The target was a bacterial HicA family toxin from a type II toxin-antitoxin system: MLKNISWRKLVQKFKRLGFDGPYSGGRHLFMVKKELKVRIPNPHRGDISKHLVAEILKQSGISMSDWESV

Our starting nanobody, numbered sequentially along its chain, was this: QVQLVETGGGLVQPGGSLRLSCTASGFTFDLSLMHWVRQAPGKGLEWLSSIEWYDGDTSYADSVKGRFTISRDNAKNTLYLQMNSLQPDDTAVYFCARELWVERGGLFDYWGQGTQVTVSS

Here is the predicted structure of the unmutated complex.
């Protein structure tokens, strides 16, 4: 089950899934694993929307079970 | 099936205005980062503007800042570009494009067929 999460937790989960970064690419932050380059929302005081998290997972091919295991 | 269809182009005199539309289907439009780009005759693609999914924050190339306005209507799955103070150098084919959050070796995944804008006296 997806929940809103903090920017820091979003990044930590991607690291646990084997992504490197975050790196700065001009205006945007991104993380990379093999051929995948994931744009990371800029830091906010509030949480990252679960709807945006769901879209990023869909585009990356990360399963819900893998996401929740980390 | 992802589709983007641009409409609203045409012939306009210098100083005139046009409003382009881009109707989207086959993806979650309101969660997508959207762009307008153009290609003038004999030139490469030029990025013009983008609009974010969340707050709808907008960005513009210096060449169009103050003259063009990007907007979106998520209920209609439609992206807009209001173009004012058009000049002959704005003559081009205009495309809308979706930028993914995750890239697999490319920046834009899909774009439309384009709509021709011609600015001539």
């Amino acid at each position: 089950m997806l929940k809103n999460i903090s920017w820091r937790k979003l990044v930590q989960k991607f690291k646990r899934l084997g992504f490197d970064g975050p790196y700065s690419g001009g205006r945007h932050l991104f993380m990379v694993k093999k051929e995948l380059k994931v744009r990371i929302p800029n830091p906010h005081r509030g949480d990252i929307s679960k709807h945006l998290v769901a879209e990023i997972l869909k585009q990356s091919g990360i399963s819900m079970s893998d996401w929740e295991s980390v | 099936q992802v589709q983007l269809v641009e409409t609203g182009g045409g012939l306009v005199q210098p100083g005139g205005s046009l409003r382009l539309s881009c109707t989207a289907s086959g993806f979650t439009f309101d969660l997508s980062l959207m762009h307008w780009v153009r290609q003038a005759p004999g030139k490469g693609l030029e990025w013009l503007s983008s609009i974010e999914w969340y707050d709808g924050d907008t960005s513009y190339a210096d060449s169009v800042k103050g003259r063009f306005t990007i907007s979106r209507d998520n209920a209609k799955n439609t992206l807009y570009l209001q173009m004012n103070s058009l000049q002959p150098d704005d003559t081009a084919v205009y495309f809308c494009a979706r930028e993914l959050w995750v890239e697999r070796g490319g920046l834009f995944d899909y774009w439309g067929q384009g709509t021709q804008v011609t600015v001539s006296s």

Every structure here was generated by a model, and every effect on binding was predicted from those structures rather than measured.

We began in the binder's CDR3 with V102L, a form predicted to grip the target far less tightly. V102 had nestled against the target's L36, V38, Q59 and S60, with a hydrogen bond from its backbone to Q59. Leucine left the model without a reliable binding pose. Since both residues are hydrophobic, the trouble probably lay in leucine's extra length or different branching.

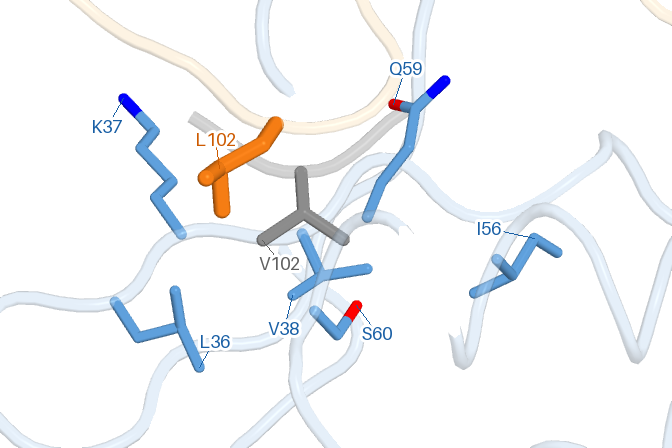
V102L near target L36, V38, Q59 and S60, with the old side chain gray, the new one orange and target residues blue. Here and below, any dashes link polar atoms that lie close in one sampled model; the discussion ignores those that don't recur across predictions.

With L31R/V102D/G105H in place, predicted binding fell steeply. In CDR1, L31 had rested on the target's helical H51 and E55, while G105 in CDR3 had only grazed target E35. This candidate could not be placed with confidence. Burying a charge where V102 had sat was plausibly costly, but any of the three substitutions could have contributed.

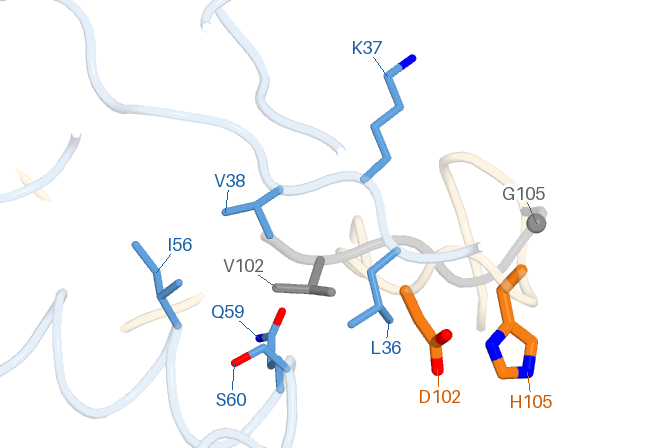
V102D and G105H laid onto the earlier design's pose, near target L36, V38, Q59 and S60.

The T28P variant, altered in CDR1, was expected to bind about on par with the incumbent. Proline leaned on target E55, which threonine had scarcely reached, and binder Y54 met target R45. However, binder L31 and W101 lost their packing against target E55 and Q59, respectively. Gains and losses may have cancelled, and the starting design stayed.

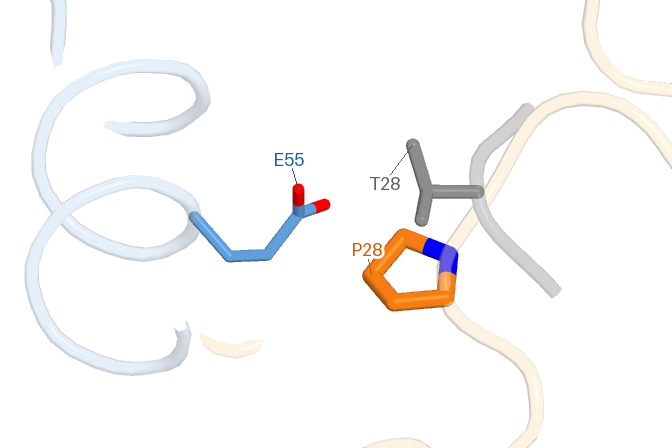
T28P beside target E55.

Following L100P in CDR3, predicted affinity increased, making this candidate the incumbent. Leucine had lain against target Q59, whereas proline only brushed it, so the contacts did not explain the gain. Proline restricts the backbone, and it may have held the loop in a shape suited to binding.

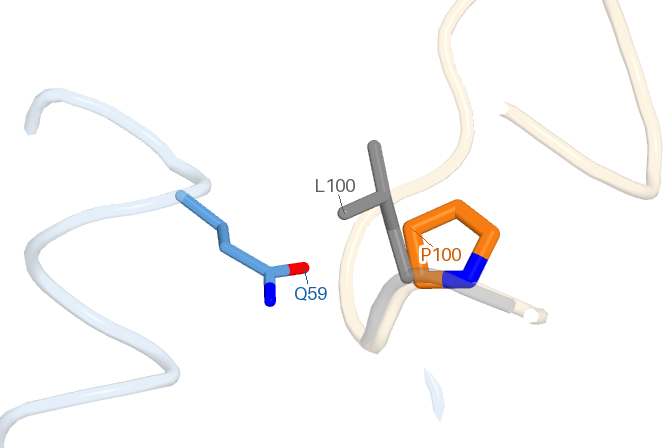
L100P beside target Q59.

Our model estimated that S59R/R98S/R104L greatly diminished binding. In CDR2, S59 had made no lasting contact, and in CDR3, R98 had just skimmed target E55 and Q59. Binder R104 had done more, touching target L36 and hydrogen bonding to the backbone of Q59 and S60. A leucine side chain cannot make those bonds, but with three substitutions and no dependable pose, the cause remained open.

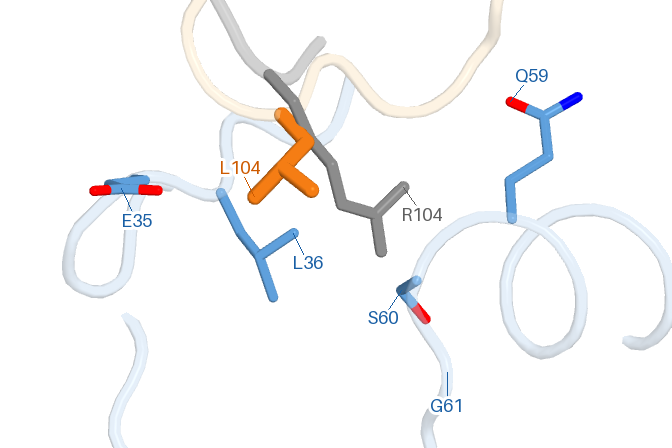
R104L near target L36, Q59 and S60.

The V102Y form of the binder was predicted to hold the target far less tightly. Valine's fit among target L36, V38, Q59 and S60 gave way to an uncertain placement of the whole binder. As with leucine, this suggested a cramped site with little room for a larger side chain.

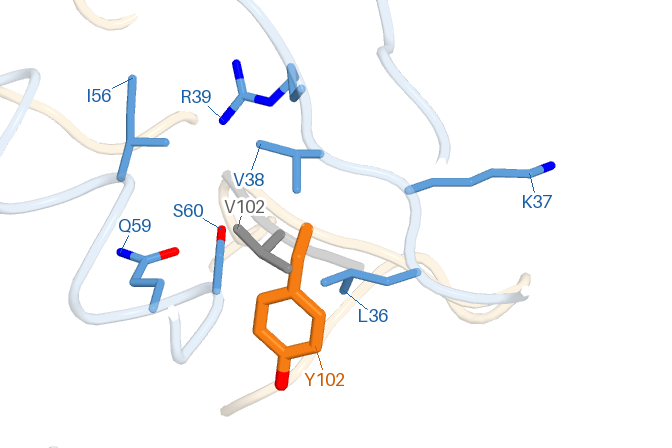
V102Y amid target L36, V38, Q59 and S60.

With T28P in place, now alongside P100, predicted binding rose. Proline again settled against target E55, and binder Y54 again met target R45. This time binder E52 also hydrogen bonded to target H28, and binder D57 formed a salt bridge with target R27. The value of this substitution apparently depended on its background. The incumbent now carried T28P/L100P.

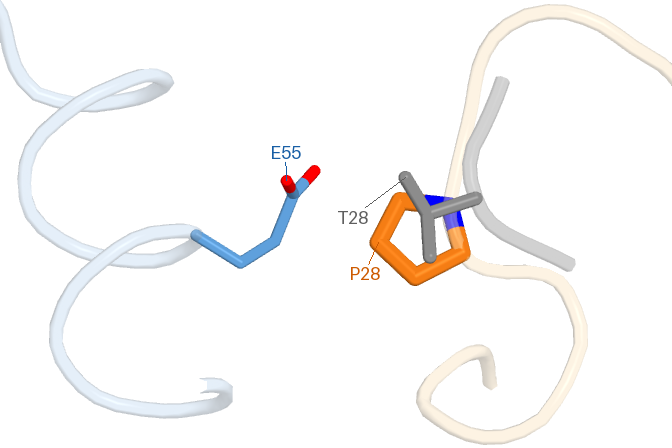
T28P next to target E55.

The W101Q variant, in CDR3, was expected to bind more weakly than that incumbent. Tryptophan had spread across target R39, P41, L52, I56 and Q59. Glutamine kept the backbone hydrogen bonds to R39 and Q59 but no longer packed against R39 or P41. Binder L31 also lost target L52, although binder E52 gained a salt bridge to R39. A slim, polar side chain presumably covered this largely hydrophobic patch less well than the broad ring.

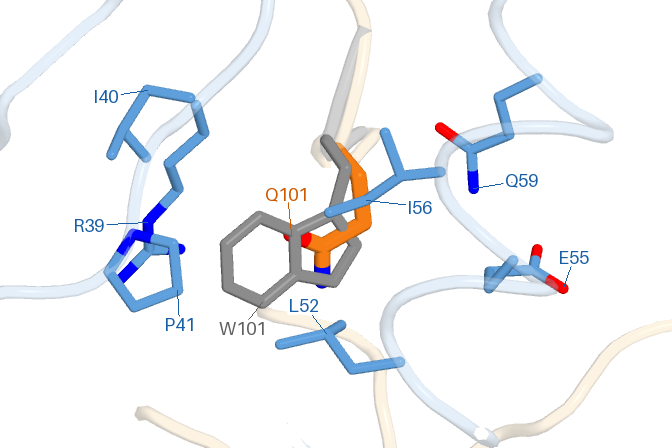
W101Q among target R39, P41, L52, I56 and Q59.

Following W101D, computed affinity decreased sharply. No trustworthy pose emerged to compare with tryptophan's contacts. Aspartate is shorter than glutamine and charged, so it would likely cover still less of the patch and pay more for leaving water.

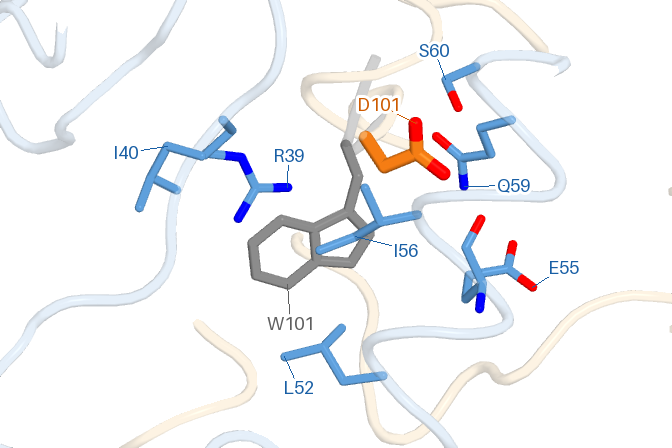
W101D laid onto the earlier design's pose, near target R39, L52, I56 and Q59.

Our model estimated that L33Y, in CDR1, diminished binding. Leucine had rested on target R39, while tyrosine lay against target H28 instead. Binder E99 gained a salt bridge to R39, but hydrogen bonds disappeared between binder E52 and target H28, and between binder R104 and the backbone of target S60. The bulky ring may have been a poor match for this polar corner.

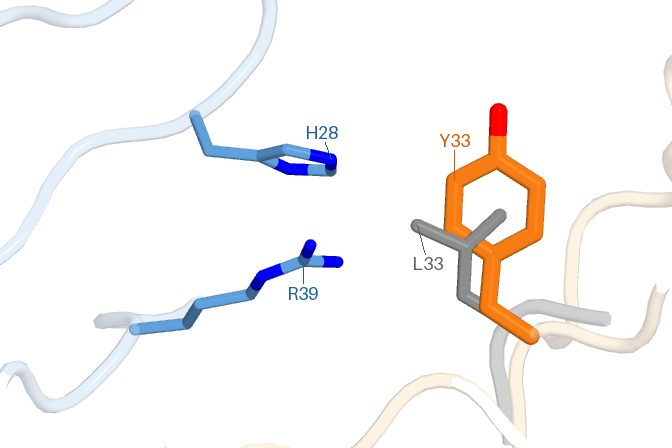
L33Y beside target H28 and R39.

The L33E/W53V/S59T form was predicted to grip the target more tightly, and it became the incumbent. Where leucine had simply leaned on target R39, E33 made salt bridges with R27 and R39 and a hydrogen bond to H28. In CDR2, V53 gave up tryptophan's contact with target L52, and T59 lost serine's faint touch on R27.

Elsewhere, binder L31 picked up target H51 and E55, and binder Y54 traded target R45 for a hydrogen bond to S49. The links from binder E52 and D57 to target H28 and R27 were lost. An acid facing a basic patch was an attractive explanation for the gain, but L33E was never tried alone, so the credit belonged to the set.

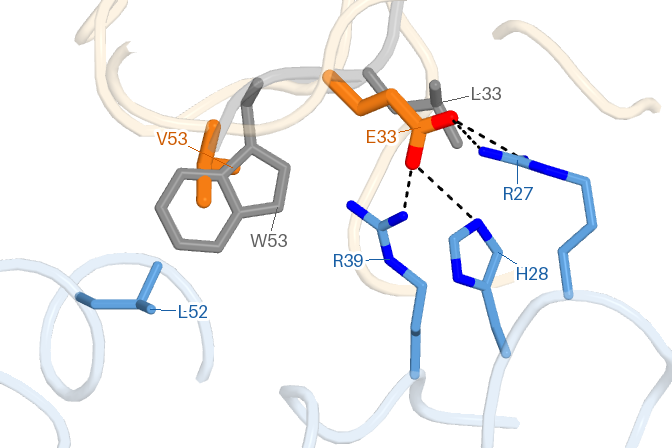
L33E and W53V with target R27, H28, R39 and L52.

With E33Y in place, modelled binding fell. Tyrosine lay against target R39 without glutamate's salt bridges or its hydrogen bond to H28, and binder E99 lost its own bond to H28. Tyrosine had now trailed both leucine and glutamate here, which suggested that bulk mattered as well as charge.

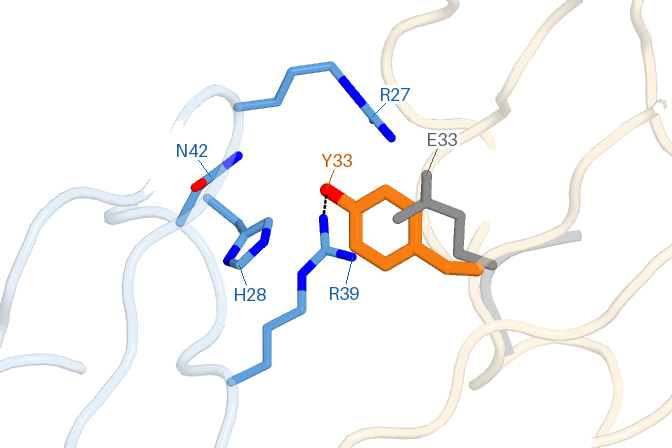
E33Y near target R27, H28 and R39.

The F29I/P100V/V102L variant was expected to bind far more weakly than the incumbent. Binder position 29, in CDR1, still made no lasting contact, position 100 still grazed target R39 and Q59, and L102 met target L36, Q59 and S60 just as valine had. Binder P28 lost target E55, while binder R98 gained a salt bridge to it and binder Y54 reached target L52. These shifts hardly explained so large a drop. V102L had been damaging alone and was a natural suspect, though the other substitutions could have added to the cost.

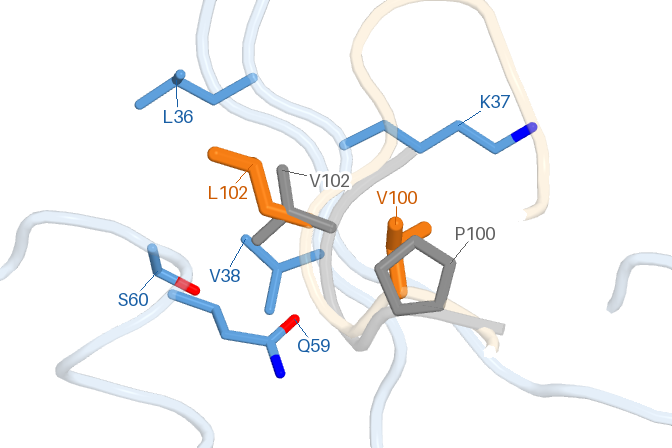
V102L and P100V near target L36, V38, Q59 and S60.

Following T59D in CDR2, predicted affinity was roughly maintained. Threonine had no stable partner, whereas aspartate formed a salt bridge with target R27, and binder S50 added a hydrogen bond to the same arginine. The cost of shedding water may have offset these attractions. The incumbent kept T59.

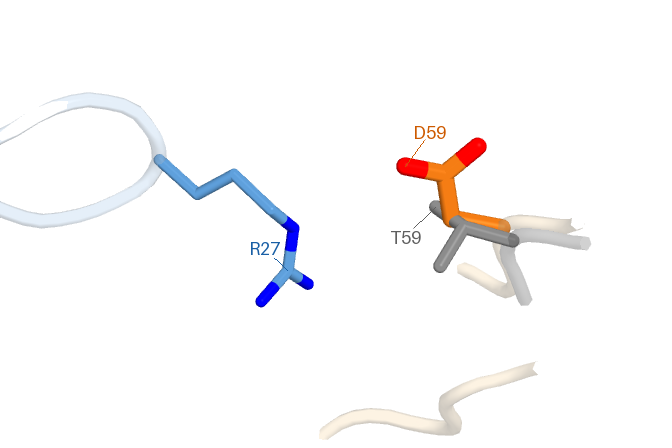
T59D beside target R27.

Our model estimated that R104N left binding essentially unchanged. Arginine's hydrogen bond to the backbone of target Q59 vanished and asparagine found no replacement, while binder D57 gained a salt bridge to target R45. Either the lost bond mattered little or the new bridge compensated. The substitution was not carried forward.

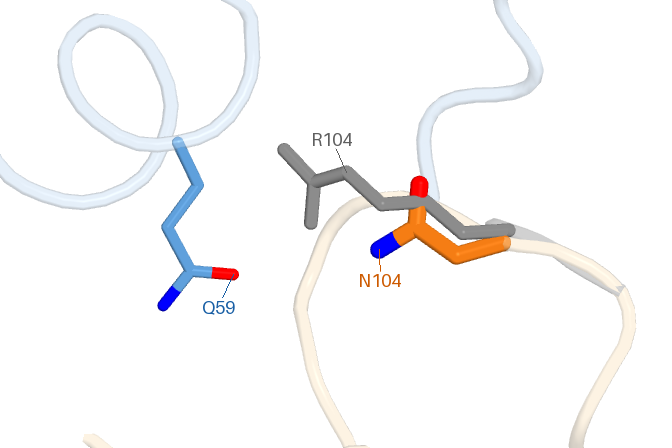
R104N beside target Q59.

The V102S form was predicted to grip the target less tightly. Serine stayed against target Q59 and S60 and hydrogen bonded to the Q59 backbone, but lost valine's contact with L36. Binder R104 picked up that contact while surrendering its own bond to Q59. Serine probably fitted the space but lacked valine's hydrophobic surface, a milder fault than being too large.

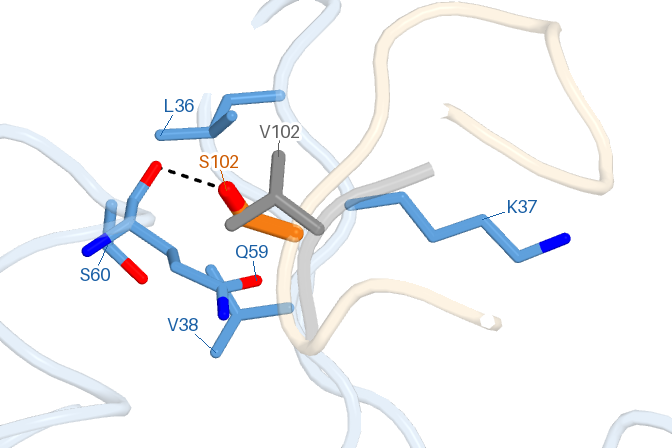
V102S among target L36, V38, Q59 and S60.

The best design overall carried T28P/L33E/W53V/S59T/L100P. It had a confidently modelled interface and was predicted to bind far better than the start. This was its sequence: QVQLVETGGGLVQPGGSLRLSCTASGFPFDLSEMHWVRQAPGKGLEWLSSIEVYDGDTTYADSVKGRFTISRDNAKNTLYLQMNSLQPDDTAVYFCAREPWVERGGLFDYWGQGTQVTVSS

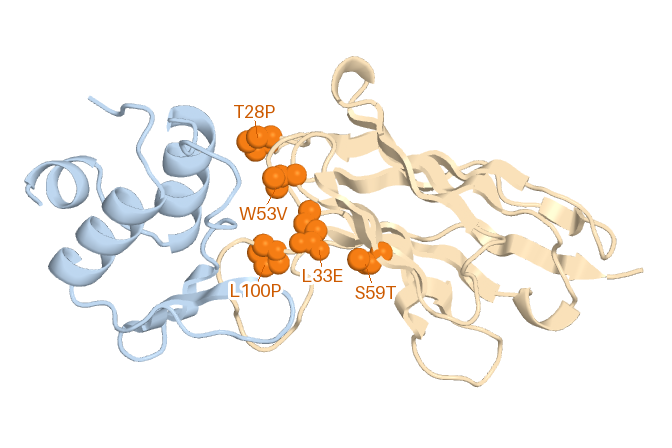
The whole final complex, with the target pale blue, the binder pale orange and side chains that differ from the start as orange spheres.

So what did this target want from a binder? The predictions favored a CDR3 lying along the target's strand, with the backbones of binder W101 and E103 bonded to those of target R39 and K37. Position 101 did best with a broad aromatic ring over target P41, L52 and I56, and position 102 with a compact, hydrophobic valine. Acidic side chains at binder positions 33 and 99 complemented the patch formed by target R27, H28 and R39, and E103 paired with the charge of K37. Binder L31 supplied a hydrophobic contact with the target's helix. Proline was favored at binder position 100 and, once that was present, at 28.

The predictions argued against larger or polar residues at binder position 102, smaller polar or charged residues at 101, and tyrosine at 33. They also cautioned against assuming that every added salt bridge would help, since the one from binder position 59 brought no clear gain.